The target is an SKP1 component POZ domain-containing protein from Schizophora.

Target sequence: MHIIKLQTSDGEIIETDIQIAKCSGIIKTMLEDCGMEDDENVILSMVNSTILKKTLEWAEYHKADAQPPKDDESKEKRTDYINPWDANFIDVDEDTVFQLIAAANALDINGLFELSCKRAAILISGKTREEIRNMSSLINH

Starting minibinder sequence: MPDVEITERNGRMTVTIDGQTFPAERYRKEEDYRIAVARLDNGDLVIVLETPDGNAFIFYEPQ

Structure prediction before any mutation:
Amino acid sequence: MHIIKLQTSDGEIIETDIQIAKCSGIIKTMLEDCGMEDDENVILSMVNSTILKKTLEWAEYHKADAQPPKDDESKEKRTDYINPWDANFIDVDEDTVFQLIAAANALDINGLFELSCKRAAILISGKTREEIRNMSSLINH
Amino acid sequence: MPDVEITERNGRMTVTIDGQTFPAERYRKEEDYRIAVARLDNGDLVIVLETPDGNAFIFYEPQ
Repeated sequence: MHIIKLQTSDGEIIETDIQIAKCSGIIKTMLEDCGMEDDENVILSMVNSTILKKTLEWAEYHKADAQPPKDDESKEKRTDYINPWDANFIDVDEDTVFQLIAAANALDINGLFELSCKRAAILISGKTREEIRNMSSLINH
Repeated sequence: MPDVEITERNGRMTVTIDGQTFPAERYRKEEDYRIAVARLDNGDLVIVLETPDGNAFIFYEPQ
């Protein structure tokens, strides 16, 4: 309906529907507190374009859920379950999974954070210490 | 590889990297793993994942 422009750390401008973007607690707060003009870019210096596009894919799918996931104190009872759409979405290389964790943290997207963390735990639980050492994009430090 | 540990003290999660401690700005604790996100003094993000078998993983997201 209403399109906003998001500027990534690598300078790309990505257009998206405002309701999709508001899945991010950070973007929602910026739009609601700052009174952004229609033609102004929302600056997202914490996320590159590749990861933002992936993030918005998740947000678009889950926007249609229209769920109020506020269950308060009810703890998720199964940490190893991922529904089929989410499973396909997060079936990406390990580096991308960790970048999604970082992006979900920075953008305050709890559902994506939980999904990405669950995937990371699955990836690491079947590996040796040497294999784990080789997983990170920053392992070459 | 740095020595990495997630520690809970007084209900707060912290990350220790080579003896230096950082507060976790976000964490998730499950039966089978713990994960914490912290920010280093230089602004870089660090993600630490711990499993019960003693494995720990650290991922750095540079500024």

Every structure and outcome described here comes from computational prediction rather than measurement.

Q: What happens when the starting binder receives M1W and E25N?

A: The variant ranks lower, so the starting design remains the incumbent, the best so far. At the binder's N terminus, Trp1 lies against target Arg133 as methionine did. On strand 4, the shorter Asn25 loses the hydrogen bond that Glu25 made to target Asn105. The whole binder also shifts, and neither change can be blamed alone.

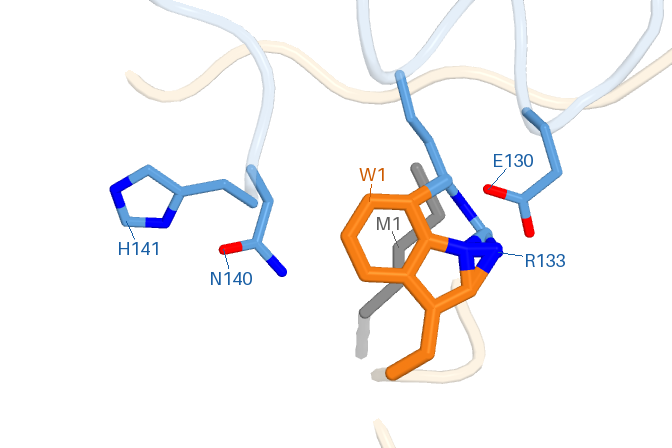
M1W with target Glu130, Arg133, Asn140 and His141, showing the old side chain in gray, the new one in orange and target residues in blue. Throughout, dashed lines are the polar contacts of just the one model drawn; the description keeps to bonds found in a majority of the models.

Q: Does D32S, in a binder loop, make a difference?

A: The ranking is about the same, and the incumbent stays. Binder Asp32 only grazes target Thr79, and serine finds no steady partner, which suggests that this acid contributes little.

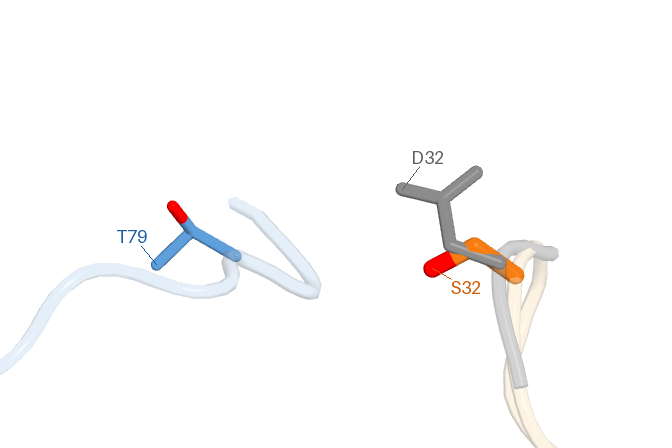
D32S with target Thr79.

Q: How does the binder fare with R26E and F59E?

A: It ranks far lower, and both changes are dropped. Binder Arg26, on strand 4, forms a salt bridge with target Asp108 and rests against Asn105 and Phe113. Binder Phe59, on strand 7, meets target Phe98 and Ser137. The variant cannot be placed reliably, so its contacts are unknown. An acid facing another acid, or one replacing a ring at a hydrophobic contact, could each be costly.

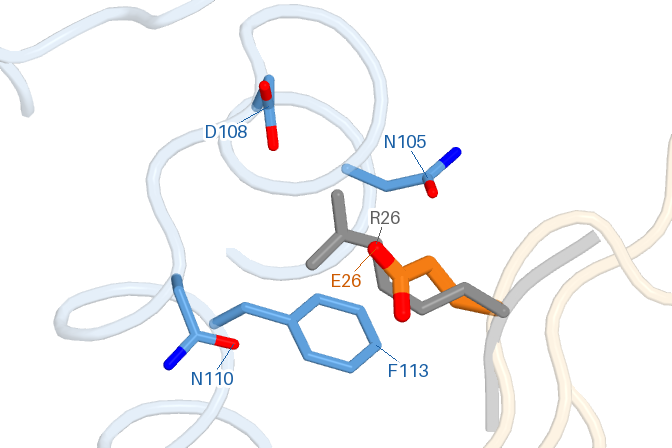
R26E with target Asn105, Asp108, Asn110 and Phe113.

Q: What about F57L, on strand 7?

A: This variant roughly ties with the incumbent and is not kept. Binder Leu57 reaches the same target residues as phenylalanine: Phe98, Ile124, Ile132, Met135 and Ser136. This largely hydrophobic patch apparently accepts a branched side chain as readily as a ring.

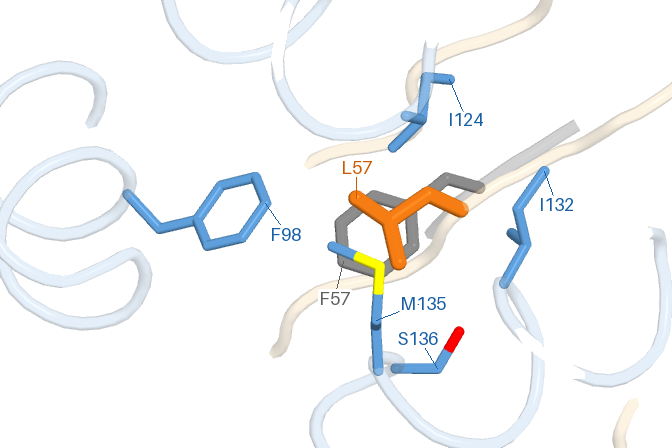
F57L with target Phe98, Ile124, Ile132, Met135 and Ser136.

Q: Where does L49T, on strand 6, leave the design?

A: About where it was, so leucine stays. Binder Leu49 touches target Ala120, Ala121 and Ile124, while the smaller, more polar threonine keeps only Ile124. Elsewhere, binder Tyr60 picks up target Asn140, and binder Phe57 picks up target Ile139. Either the alanine contacts matter little or these gains offset them.

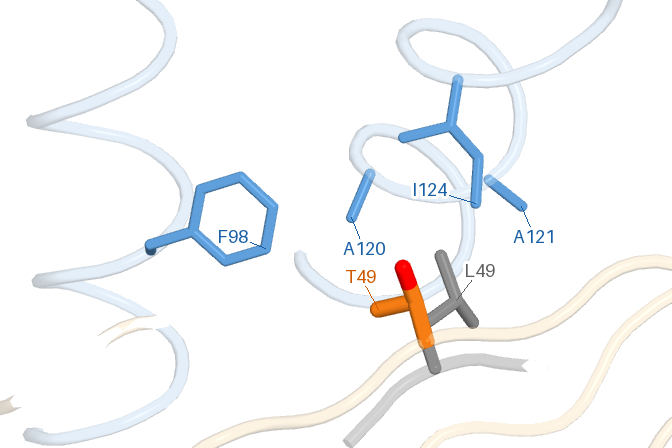
L49T with target Phe98, Ala120, Ala121 and Ile124.

Q: What does F59T do on its own?

A: It leaves the ranking essentially unchanged and is set aside. Binder Thr59 gives up the ring's contacts with target Phe98 and Ser137 and merely brushes Asn140. The binder moves, bringing its Ile58 against target Phe98 and its Tyr60 against target Gln99. Neighbors therefore seem able to compensate for the missing ring.

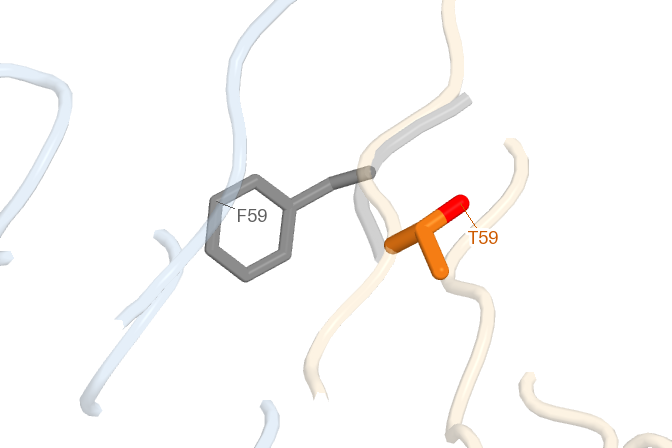
F59T, with the old binder laid onto the new pose and no target residue near enough to draw.

Q: Suppose E25Q and F57Y come together?

A: The pair ranks higher and gives a new incumbent. Binder Gln25 sheds a negative charge while keeping the hydrogen bond to target Asn105. In a shifted pose, binder Tyr57 leaves the hydrophobic patch but stays against target Ser136, with a backbone hydrogen bond. Binder Ile58 now meets target Phe98, and binder Tyr60 hydrogen-bonds to the backbone of target Gln99. This reseating may explain the gain, though neither change is tested alone.

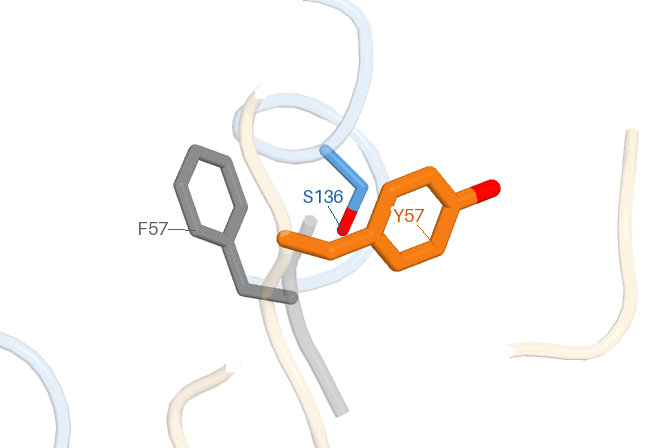
F57Y with target Ser136, the old binder laid onto the new pose.

Q: What follows from L45H, on strand 6?

A: The variant ranks higher, and His45 is carried forward. Binder Leu45 rested on target Ala102, whereas histidine only skims Asn105, so the local contacts do not explain the gain. The pose shifts again, which may matter more: binder Glu30, Glu31 and Tyr33 gain contacts with target Lys118, Thr79 and Ser125, respectively.

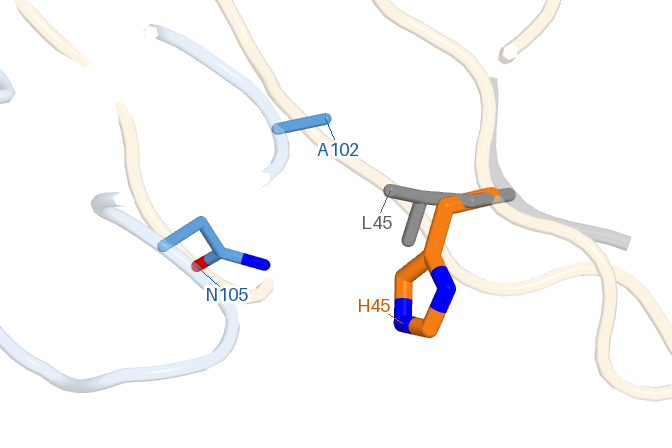
L45H with target Ala102 and Asn105.

Q: How do Q25L and E30D, both on strand 4, compare?

A: They come out about level, and the incumbent holds. Binder Leu25 has no polar group to keep the hydrogen bond to target Asn105. The shorter binder Asp30 leaves target Cys117 and Lys118 for Thr79, while binder Arg28 reaches target Lys118. The hydrogen bond from position 25 thus appears dispensable, at least in this pairing.

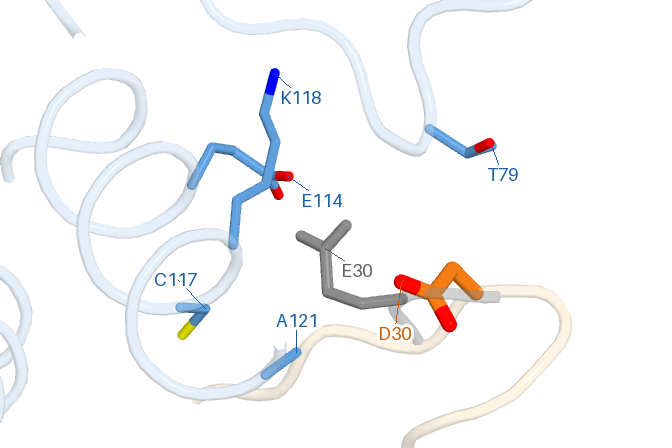
E30D with target Thr79, Glu114, Cys117, Lys118 and Ala121.

Q: And the loop changes E31D and D53G?

A: The ranking hardly moves, so neither is kept. Binder Glu31 hydrogen-bonds to target Thr79 but sits near the like charge of target Asp80, and aspartate loses both interactions. Binder Gly53 gives up a salt bridge with target Arg129. The pose shifts and new contacts form, including binder Thr51 with target Ile124, so gains and losses may cancel.

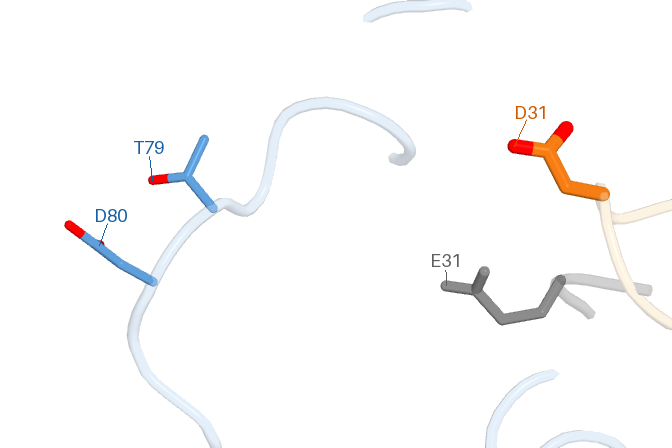
E31D with target Thr79 and Asp80.

Q: What is the effect of Y27Q with I58L?

A: This variant ranks higher and becomes the incumbent. On strand 4, binder residue 27 scarcely reaches target Phe113 in either form. On strand 7, binder Ile58 had backbone hydrogen bonds to target Ser136 and Asn140. Leucine instead lies against target Ile139, and their backbones hydrogen-bond to each other. Pairing a strand with this target loop plausibly helps, but Y27Q may also contribute.

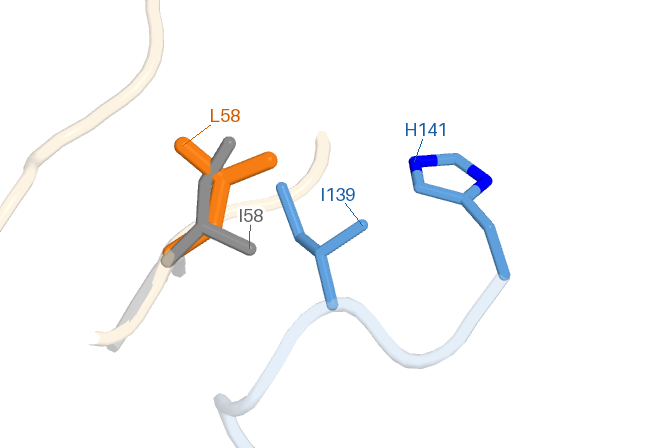
I58L with target Ile139 and His141.

Q: What does R28E, on strand 4, bring?

A: It ranks far lower, and arginine stays. Binder Arg28 lies along target Glu114 and Cys117 and forms a salt bridge with Glu114. Glutamate still touches both, and adds target Phe113, but sets one negative charge beside another. Because the packing survives, swapping attraction for repulsion is the likely cause.

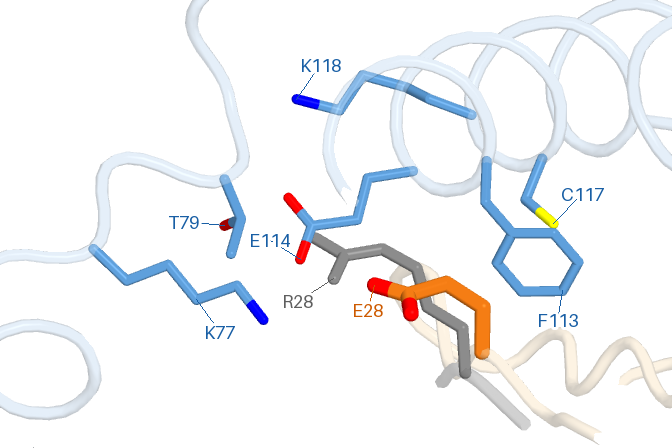
R28E with target residues including Phe113, Glu114, Cys117 and Lys118.

Q: How does the design respond to I47V, on strand 6?

A: The variant ranks lower and is discarded. Binder Ile47 sits against Phe98 and Ile101 on a target helix. Valine, one carbon smaller, keeps target Ile101 and picks up Ala102 but loses Phe98. The extra reach to that aromatic ring seems to be worth more than contact with a small alanine.

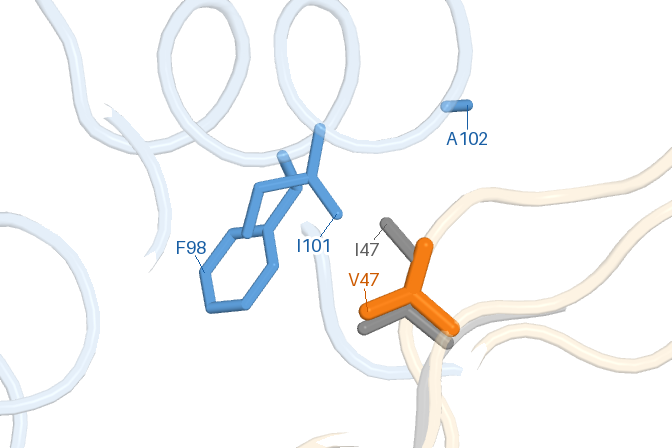
I47V with target Phe98, Ile101 and Ala102.

Q: And L49V, on the same strand?

A: This one ranks higher and takes over as incumbent. Binder Val49 keeps target Ile124 and releases Ala120, while binder Met1 gains target Arg133. The contacts alone offer little explanation. Threonine, similar in shape, also kept Ile124 yet brought no gain, so valine may benefit from being both well suited to a strand and wholly nonpolar. Threonine was tried in an earlier design, however, which weakens the comparison.

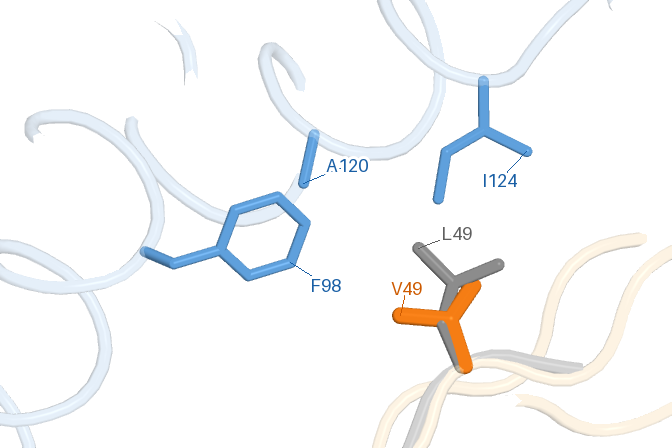
L49V with target Phe98, Ala120 and Ile124.

Q: Where do E30K and V46I land?

A: Together they rank far lower, leaving the incumbent in place. Binder Glu30 lies against target Cys117, Lys118 and Ala121, while lysine only grazes Thr79. On strand 6, binder residue 46 loses a marginal contact with target Ile139, and binder Tyr60 also loses its backbone pairing with target Ser137. Repulsion from target Lys118 is a reasonable suspect, since aspartate at position 30 was tolerated, but V46I could share the blame.

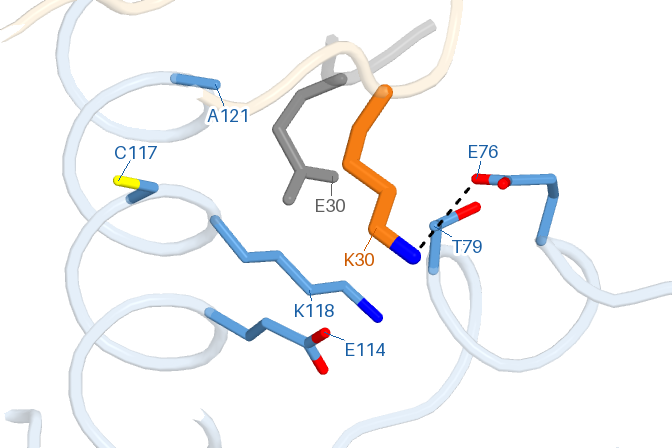
E30K with target residues including Thr79, Cys117, Lys118 and Ala121.

Q: What if D18I accompanies E30M?

A: The result ranks lower, and neither change is retained. Ile18, in a binder loop, gains target His141. Binder Met30 meets target Glu114, Cys117 and Lys118 but has no charge to complement the lysine, and binder Arg28 loses its salt bridge with target Glu114. Weaker charge pairing may outweigh the added packing, although the two changes cannot be separated.

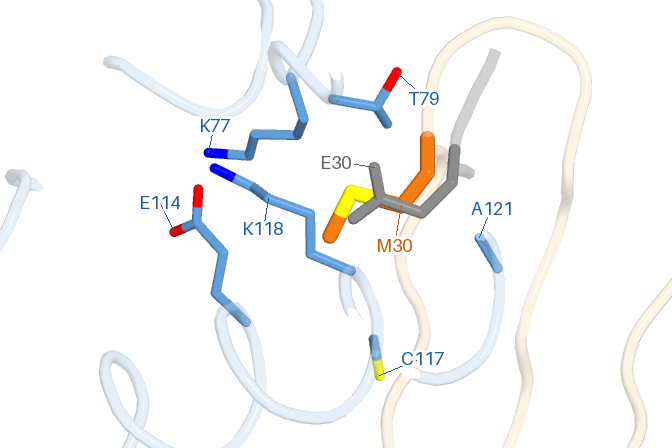
E30M with target residues including Glu114, Cys117, Lys118 and Ala121.

Q: How does R28E fare alongside Y33R?

A: The variant ranks far lower and is rejected. No dependable pose emerges, so only the old contacts can be read: binder Arg28 pairs with target Glu114, and binder Tyr33, on strand 5, covers target Ala121 and Ser125. R28E alone was already very damaging, so the effect of Y33R is unknown beyond its failure to rescue the design.

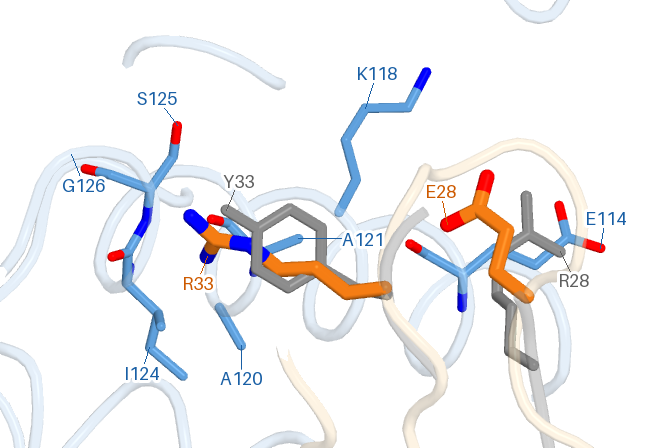
Y33R and R28E, with the variant laid onto the earlier design's pose and target residues including Glu114, Lys118, Ala121 and Ser125.

Q: Does D18Q alter the ranking?

A: Not appreciably, and the incumbent stays. Neither aspartate nor glutamine at binder position 18 holds a steady target contact. Binder Met1 and Asn55 lose target Arg133 and Arg129, respectively, apparently at little cost.

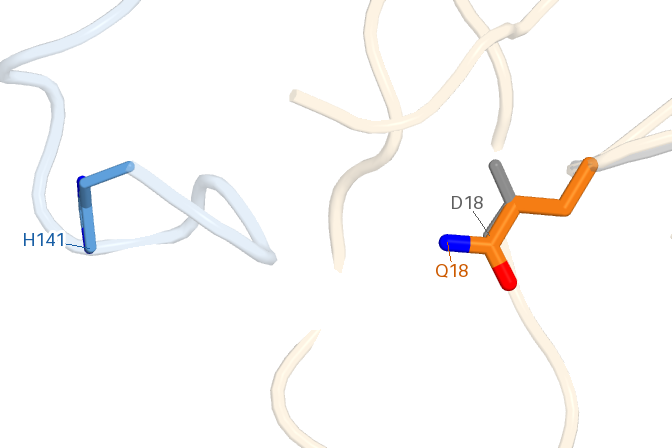
D18Q with target His141.

The best design overall carries E25Q, Y27Q, L45H, L49V, F57Y and I58L. It ranks far higher than the start, and its interface is predicted with confidence.

Final sequence: MPDVEITERNGRMTVTIDGQTFPAQRQRKEEDYRIAVARLDNGDHVIVVETPDGNAYLFYEPQ

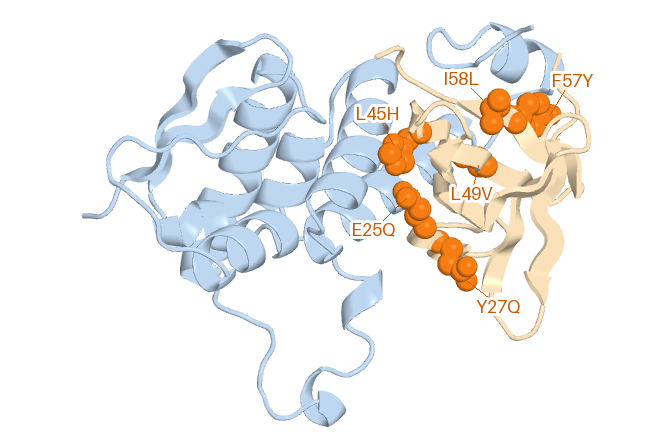
The whole final complex, with the target in pale blue, the binder in pale orange and side chains that differ from the start as orange spheres.

What, then, does this target want from a binder? The predictions favor complementary charges along binder strand 4. The clearest case is Arg28, facing target Glu114. Binder Arg26 opposite target Asp108 and an acid at binder position 30 near target Lys118 also appear favored, though that evidence comes from paired changes.

Against the target's helices, the predictions favor hydrophobic side chains sized for each site: isoleucine at binder position 47, reaching target Phe98 and Ile101, and valine at 49, against target Ile124. At binder position 45, histidine is preferred to leucine despite making little contact. In the final model, binder Leu58 and Tyr60 pair their backbones with target Ile139 and Ser137, while the rings of binder Tyr57 and Phe59 together cover target Phe98, Ile124, Ile132, Met135 and Leu138. Earlier variants tolerate the loss of either ring, so neither is shown to be essential.

Binder positions 18 and 32 accept the polar replacements tried. The predictions argue against reversing the charges at 26, 28 and 30, putting methionine at 30, or shortening Ile47, with the firmest evidence at positions 28 and 47.